A nanobody against a Nitrospinota peroxiredoxin

The binder covers a mostly helical surface of a peroxiredoxin from a Nitrospinota bacterium, along with neighbouring loop residues. All structures here are computer models, and all outcomes are predictions drawn from them rather than measurements.

Target: MSNGPTSGAQFVIFAHSGDYDRLYQVATLAVSASANGDDVRVILFFEALRRFADDDLDDTRLPASYGEEGSRIEARMKKARAHSVSDLIDTARQTGKLKLYACAAQVKFLDLSEEDLEGIVDEVISLPNFLKQTSGARTKLFI

Starting nanobody: EVQLVESGGGLVQAGGSLRLSCVASGITIANNKVAWYRQPPGNERDWVATIIDGIPAYADSVKGRFTVSRDNAKNTLYLQMNSLEPEDTATYYCWDKYGDIWGQGTLVTVSS

Predicted structure:
């Protein structure tokens, strides 16, 4: 029985989608786990990495399958002043518990520069090294 | 007009407690990113605590001692400060990120 969080129970998210609903889920989980004191590590791939590198997380690109309802959902989020993905991520960072990674292979695939990643991610890491560092994580999610 | 008004500051001995209030008008606290910051004398403003999507989050320096909460009916954000230390001496502000609006601040002085 643990008395409070062991301050470093790892909470790991592998994020690849650039769709807003998926990014929102990544952000909500990151802030919740960070607020609980978990060691939160998010590694970014493909379109998720692109969205972070372009710093356009708040563009509400819902999947095309939403059709016309997507526009109504976006309008309702704006009317409600829903917290944005960037706000959620920033809050997770303010706790000091969130570390963002870019997968080194994906940085090459997307032709991203050091300037593109400056202030965006905390570390560029190979997937094998990331897996080694997170082998004992209590939570691993693929979104 | 959007307005944030802090209150509840004062002089308190180390180990004591204070409860700060931030009353909002012109915005709905529940729908905004509203946060507590503090500015120690001669220093920059530092983030203290936030509620976002119902999740309270804290700076390491206050975690376990401070509790942020919200009363939506009164459109008020609270900061309960326990086990106060002299290092907590600061002007405390609330801030609405959406409108980039700061309150006037309320001074908290923690004496040894």
């Amino acid at each position: 029985m643990s008395n409070g969080p062991t301050s470093g129970a790892q909470f790991v998210i592998f994020a690849h989608s650039g769709d807003y609903d998926r990014l929102y889920q990544v952000a909500t989980l990151a802030v919740s786990a960070s607020a609980n004191g978990d060691d939160v590590r998010v590694i970014l791939f493909f379109e998720a990495l692109r969205r972070f590198a372009d710093d356009d997380l708040d563009d509400t690109r819902l999947p095309a399958s939403y059709g016309e309802e997507g526009s109504r959902i976006e309008a309702r989020m704006k009317k409600a002043r829903a917290h944005s993905v960037s706000d959620l991520i920033d809050t997770a960072r303010q706790t000091g518990k969130l570390k963002l990674y870019a997968c080194a292979a994906q940085v090459k695939f997307l032709d991203l520069s050091e300037e593109d990643l400056e202030g965006i991610v905390d570390e560029v890491i190979s997937l094998p090294n990331f897996l080694k560092q997170t082998s004992g994580a209590r939570t691993k999610l693929f979104i | 007009e959007v307005q944030l008004v802090e209150s509840g500051g004062g002089l308190v001995q180390a180990g004591g407690s204070l409860r700060l209030s931030c009353v909002a008008s012109g915005i709905t606290i529940a729908n905004n990113k509203v946060a507590w910051y503090r500015q120690p004398p001669g220093n920059e403003r530092d983030w203290v605590a936030t509620i976002i999507d119902g999740i309270p989050a804290y700076a390491d320096s206050v975690k376990g001692r401070f509790t942020v909460s919200r009363d939506n009916a009164k459109n008020t954000l609270y900061l309960q400060m326990n086990s106060l230390e002299p290092e907590d001496t600061a002007t405390y502000y609330c801030w609405d990120k959406y409108g980039d609006i700061w309150g006037q601040g309320t001074l908290v002085t923690v004496s040894s």

Numbering runs sequentially along each chain, without an antibody scheme. Every substitution is in the binder. Each mutant is built on and compared with the baseline, the best design so far.

What does p.Tyr58Ile do in CDR2?

Result: It is predicted to be harmless, and the baseline stays. Both tyrosine and isoleucine only graze target Thr95, so there seems to be little direct contact to lose.

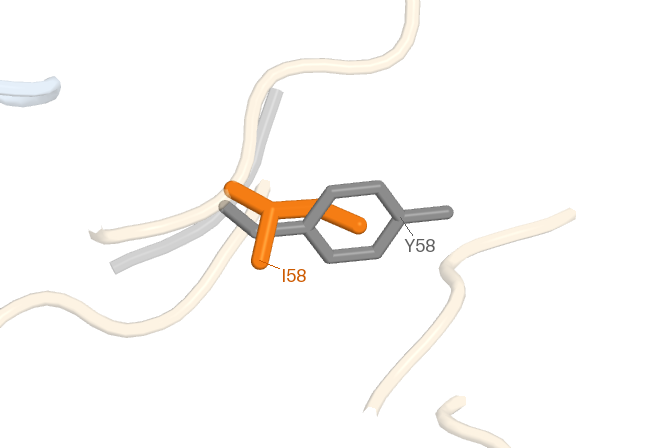
Close-up of p.Tyr58Ile, with no target residue near enough to draw; close-ups show old side chains in gray, new ones in orange and target residues in blue. Here and below, any dashes link polar atoms that lie close in one sampled model; the discussion ignores those that don't recur across predictions.

How does p.Ile55Val, also in CDR2, fare?

Result: The mutant is expected to be a far weaker binder and is dropped. Ile55 rests against target Ser32, whereas with valine the model finds no reliable placement for the nanobody. Valine is just one carbon smaller, which suggests that reach matters here.

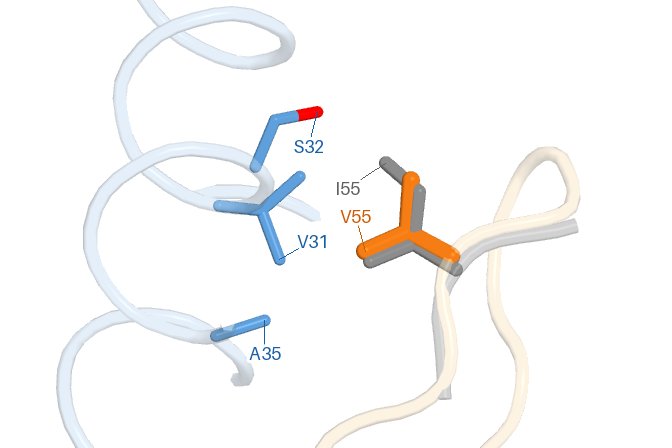
Position 55 with p.Ile55Val, beside target Val31, Ser32 and Ala35.

What follows from p.Tyr98Lys in CDR3?

Result: It ranks about level, leaving the baseline unchanged. Tyrosine lies against target Arg81, while lysine makes no lasting contact. That packing appears dispensable in this design.

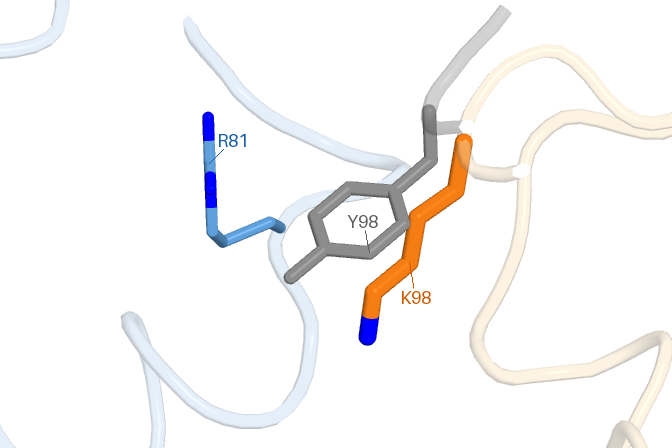
The substitution p.Tyr98Lys near target Arg81.

What about p.Ile52Ser in CDR2 with p.Tyr98Trp?

Result: The pair is predicted to be very harmful and is discarded. In the baseline, Ile52 nestles among target His83, Asp87, Leu88 and Thr91, and Tyr98 meets Arg81. The mutant's docking is uncertain. Small, polar serine could leave that site underfilled, but tryptophan may share the blame.

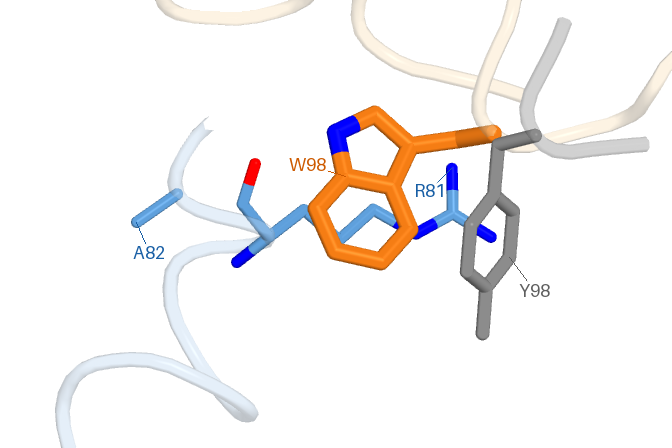
The p.Tyr98Trp substitution with target Arg81 and Ala82, the mutant overlaid on the earlier design's pose.

How does the model treat p.Asn31Leu in CDR1 with p.Ile52Gln?

Result: It rates this mutant much less likely to bind, so neither change is kept. Asn31 only brushes target Ala80 and Arg81, while Ile52 is well packed, and no convincing complex emerges once both are replaced. A polar amide at 52 is the likelier culprit, though the pair cannot prove it.

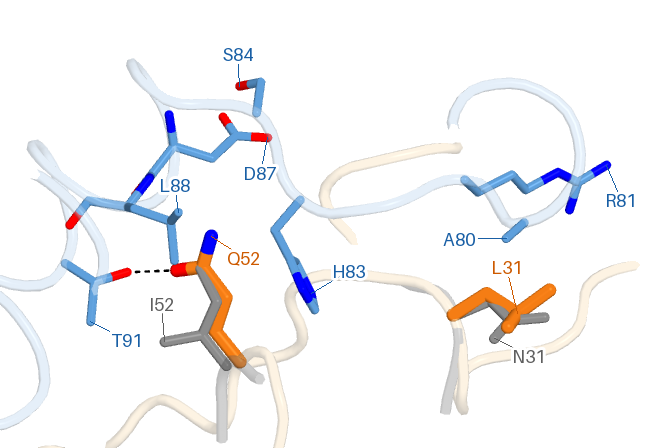
Substitutions p.Asn31Leu and p.Ile52Gln amid target Ala80, Arg81, His83, Ser84, Asp87, Leu88 and Thr91.

What does p.Ile52Tyr do alone?

Result: It ranks far lower and is set aside. Isoleucine's fit against target His83, Asp87, Leu88 and Thr91 gives way to an unresolved binding position. Together with the serine and glutamine mutants, this suggests a site suited to a medium-sized, nonpolar side chain.

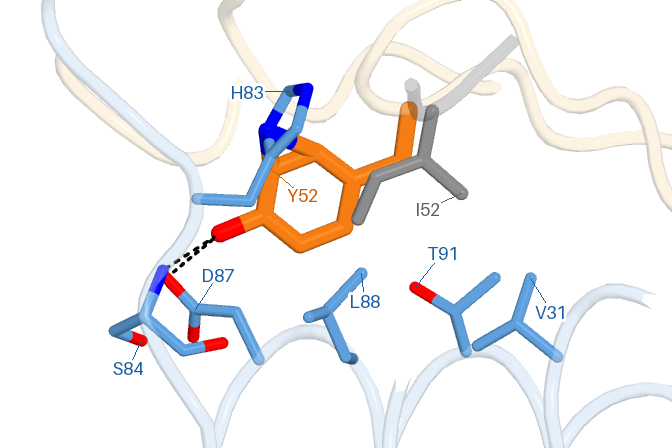
A view of p.Ile52Tyr with target Val31, His83, Ser84, Asp87, Leu88 and Thr91.

What is the effect of p.Lys97Pro in CDR3?

Result: A much weaker binder is expected, and lysine stays. Binder Lys97 lies along target Asp87 and forms salt bridges with it and Asp90; the proline mutant cannot be placed with confidence. Proline removes the positive charge and restricts the backbone, and either could matter.

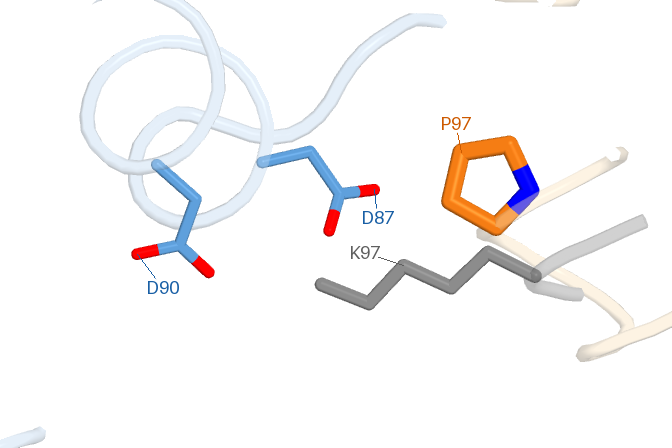
Binder p.Lys97Pro opposite target Asp87 and Asp90.

How do p.Asn32Gly in CDR1 and p.Gly99Asn in CDR3 fare together?

Result: The mutant ranks higher and becomes the baseline. Asn32 hydrogen-bonds to target Arg81 and, through its backbone, to His83, whereas glycine holds no stable contact. Position 99 stays clear of the target either way. Elsewhere, binder Thr50 gains packing on target Thr91, and binder Lys97 loses its bridge to Asp90. These shifts do not clearly explain the gain, and neither substitution can be credited alone.

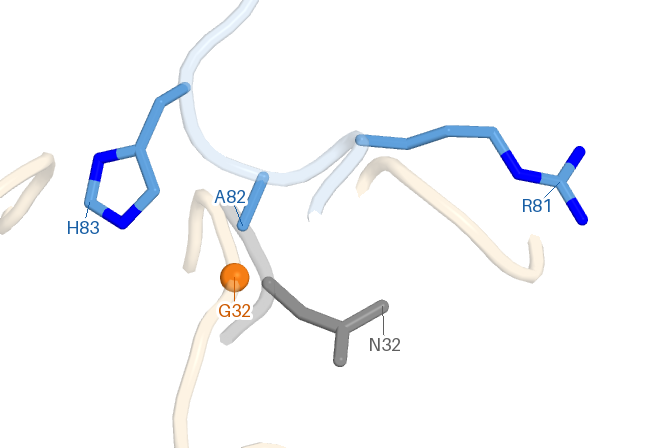
The p.Asn32Gly substitution beside target Arg81, Ala82 and His83.

What happens with p.Asp53Glu in CDR2?

Result: It is predicted to be harmful and is not kept. Aspartate packs against target His83. The longer glutamate does too, adding hydrogen bonds to Tyr24 and His83 and packing on Leu88. Binder Lys33 now meets His83 and binder Lys97 regains Asp90, but Thr50 leaves target Thr91. The extra length may shift the nanobody unfavorably; more contacts need not mean a better design.

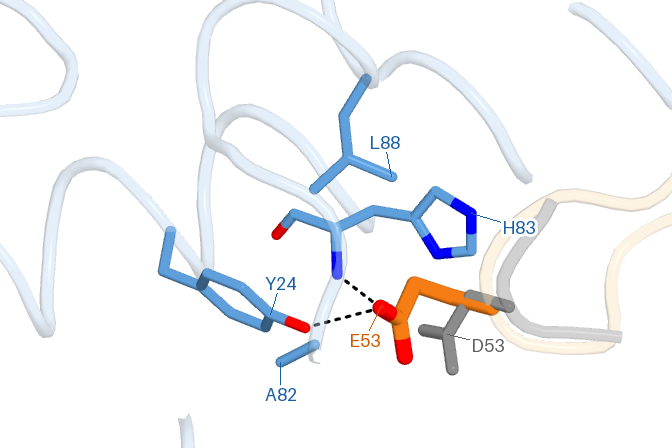
Close-up of p.Asp53Glu with target Tyr24, Ala82, His83 and Leu88.

How does p.Tyr98Arg compare?

Result: By the model, it is less likely to bind, so tyrosine remains. Arginine still packs on target Arg81 but brings like charges together. Repulsion is a plausible cost, one that the earlier lysine may have escaped by not staying in contact.

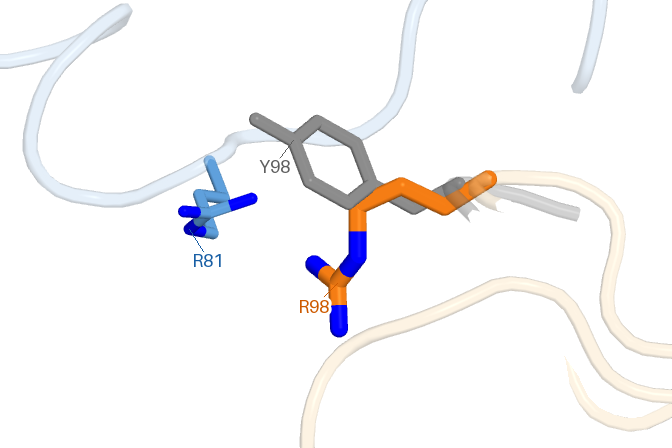
The p.Tyr98Arg substitution next to target Arg81.

What comes of p.Tyr58Phe?

Result: The mutant ranks lower and is rejected. Tyr58 has no persistent target contact in this baseline, phenylalanine skims Thr95, and binder Thr50 loses its packing on Thr91. Isoleucine also lacks the hydroxyl and was tolerated in the starting design, so the cause is unclear.

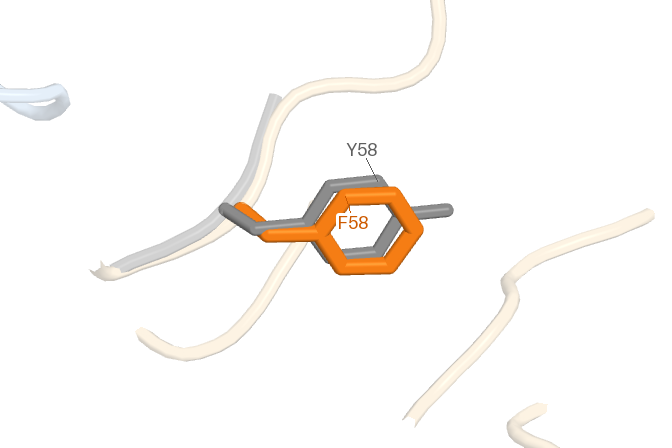
Position 58 with p.Tyr58Phe, with no target residue close enough to draw.

What about p.Thr28Ser in CDR1 with p.Asp53Leu?

Result: This is expected to be a weaker binder, and the baseline holds. Binder position 28 stays off the target, while leucine trades aspartate's contact with His83 for target Thr28 and Leu88. Binder Lys33 gains His83 packing and an Asp87 salt bridge but loses its hydrogen bond to Thr91. Ile52 swaps Asp87 for target Val31, and Thr50 leaves Thr91. As with glutamate, a larger residue at 53 may disturb its neighbours, although serine's part is untested.

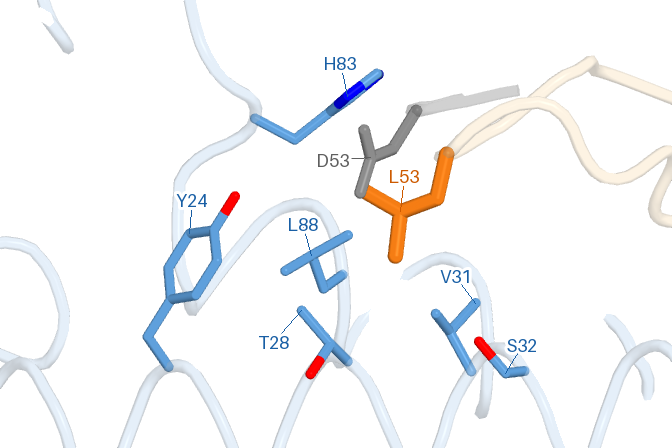
The p.Asp53Leu substitution among target Tyr24, Thr28, Val31, Ser32, His83 and Leu88.

What do p.Thr50Leu and p.Ile55Val do together in CDR2?

Result: They are predicted to be very harmful, and both are dropped. Beforehand, Thr50 sits on target Thr91 and Ile55 lightly touches Val31, Ser32 and Ala35; afterwards, no dependable arrangement is found. Valine was already costly alone, so this says little about leucine.

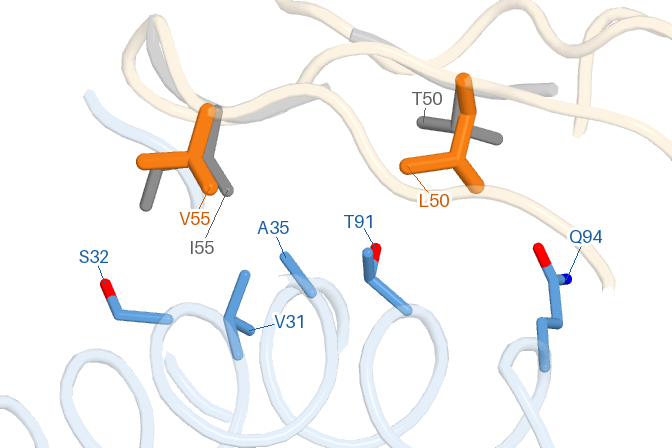
Substitutions p.Thr50Leu and p.Ile55Val with target Val31, Ser32, Ala35, Thr91 and Gln94.

How does p.Thr50Ser fare with p.Tyr98Lys?

Result: The pair ranks far lower and is not carried forward. Thr50 and Tyr98 had rested on target Thr91 and Arg81, and the mutant's position is now in doubt. Since lysine was harmless earlier, suspicion falls on losing threonine's methyl group, though that comparison used a different baseline.

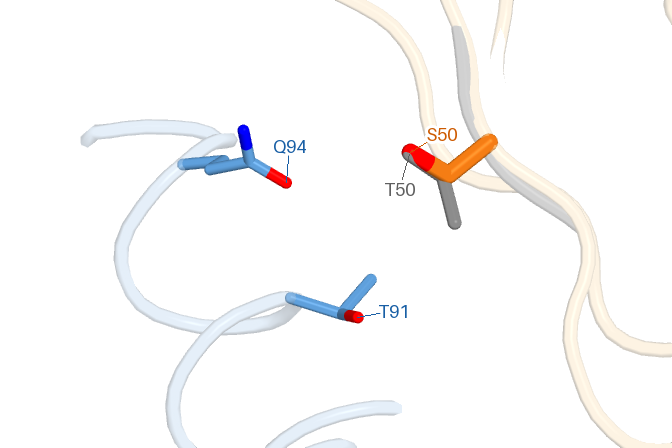
The p.Thr50Ser substitution near target Thr91 and Gln94, the mutant overlaid on the earlier design's pose.

What does p.Pro56Leu do in CDR2?

Result: It is predicted to be helpful and joins the baseline. Leucine, like proline, only brushes target Ala35, but neighbouring Ile55 now packs on target Val31. The benefit may be indirect, with a freer backbone letting the loop settle.

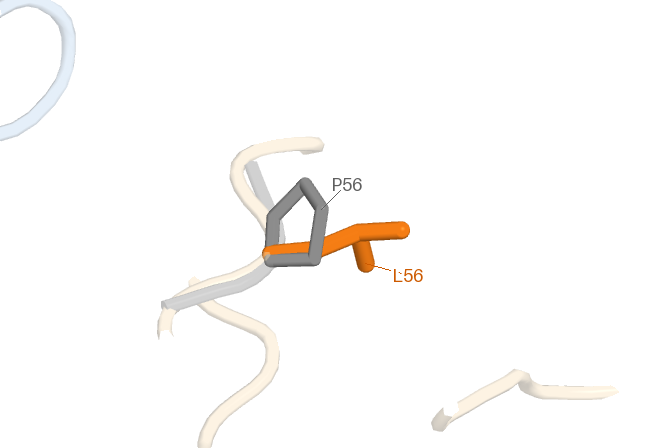
Close-up of p.Pro56Leu, with no target residue within drawing range.

What is the effect of p.Gly32Asp in CDR1?

Result: By the model, the mutant is more likely to bind, and it becomes the baseline. Glycine only grazes target His83, whereas aspartate forms a salt bridge with Arg81. This pairing of opposite charges probably explains the gain.

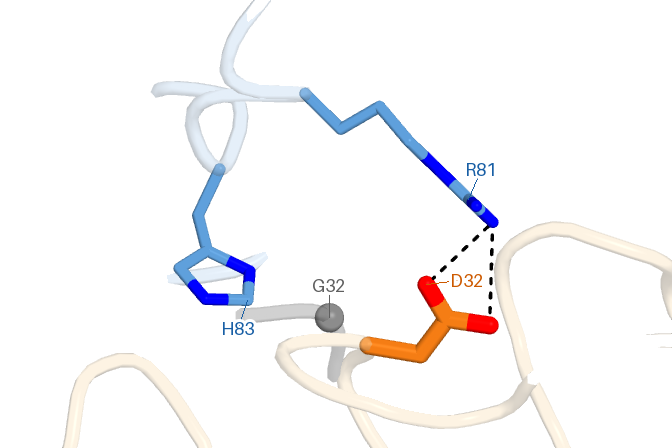
The p.Gly32Asp substitution with target Arg81 and His83.

How do p.Asp32Met and p.Tyr98His fare together?

Result: The mutant is expected to be a far weaker binder and is discarded. The salt bridge and ring packing on target Arg81 both vanish, and neither new residue keeps a target contact. Binder Asn31 loses its backbone hydrogen bond to His83, and Lys33 loses those to Thr91 and the Asp87 backbone. New salt bridges, from Lys33 to Asp87 and binder Lys97 to Asp90, do not compensate. Releasing Arg81 may be the main cost, but the substitutions cannot be separated.

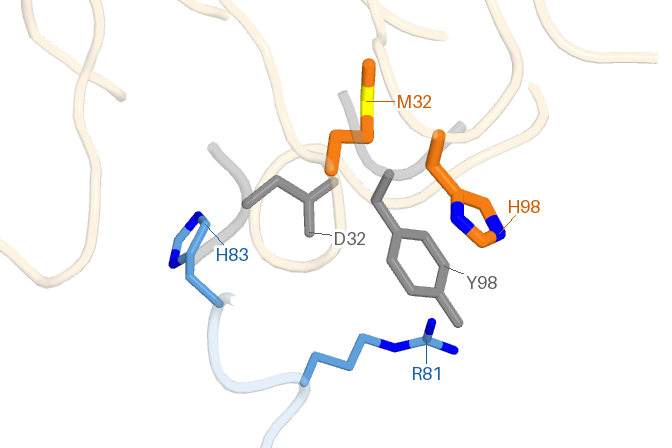
Substitutions p.Asp32Met and p.Tyr98His beside target Arg81 and His83.

The best design overall carries p.Asn32Asp, p.Pro56Leu and p.Gly99Asn. It ranks far higher than the start, and its interface is predicted with confidence.

Final nanobody: EVQLVESGGGLVQAGGSLRLSCVASGITIANDKVAWYRQPPGNERDWVATIIDGILAYADSVKGRFTVSRDNAKNTLYLQMNSLEPEDTATYYCWDKYNDIWGQGTLVTVSS

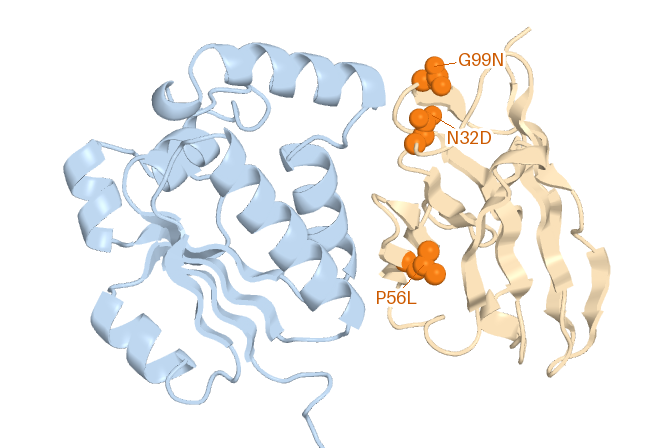
The whole final complex, with the target pale blue, the binder pale orange and side chains that differ from the start as orange spheres.

For this target, the predictions favor a medium-sized, nonpolar isoleucine at binder position 52, against target His83, Asp87, Leu88 and Thr91. They also favor isoleucine at 55 beside target Ser32, leucine over proline at 56, and probably threonine at 50 on Thr91. Charges should be complementary, with binder Asp32 facing Arg81 and binder Lys97 facing Asp87. Short Asp53 and aromatic Tyr98 suit His83 and Arg81, respectively.

Other binder contacts are present but never varied: Lys33 with target Asp87 and Thr91, and framework Tyr37 with Gln94, Trp47 with Gln94 and Thr95, Asp60 with target Lys97, and Lys63 with the Ala35 backbone.

The predictions argue against an aromatic ring or, less certainly, a polar side chain at 52. They also disfavor shortening 55, lengthening 53, phenylalanine at 58, proline at 97, and a positive charge held against target Arg81.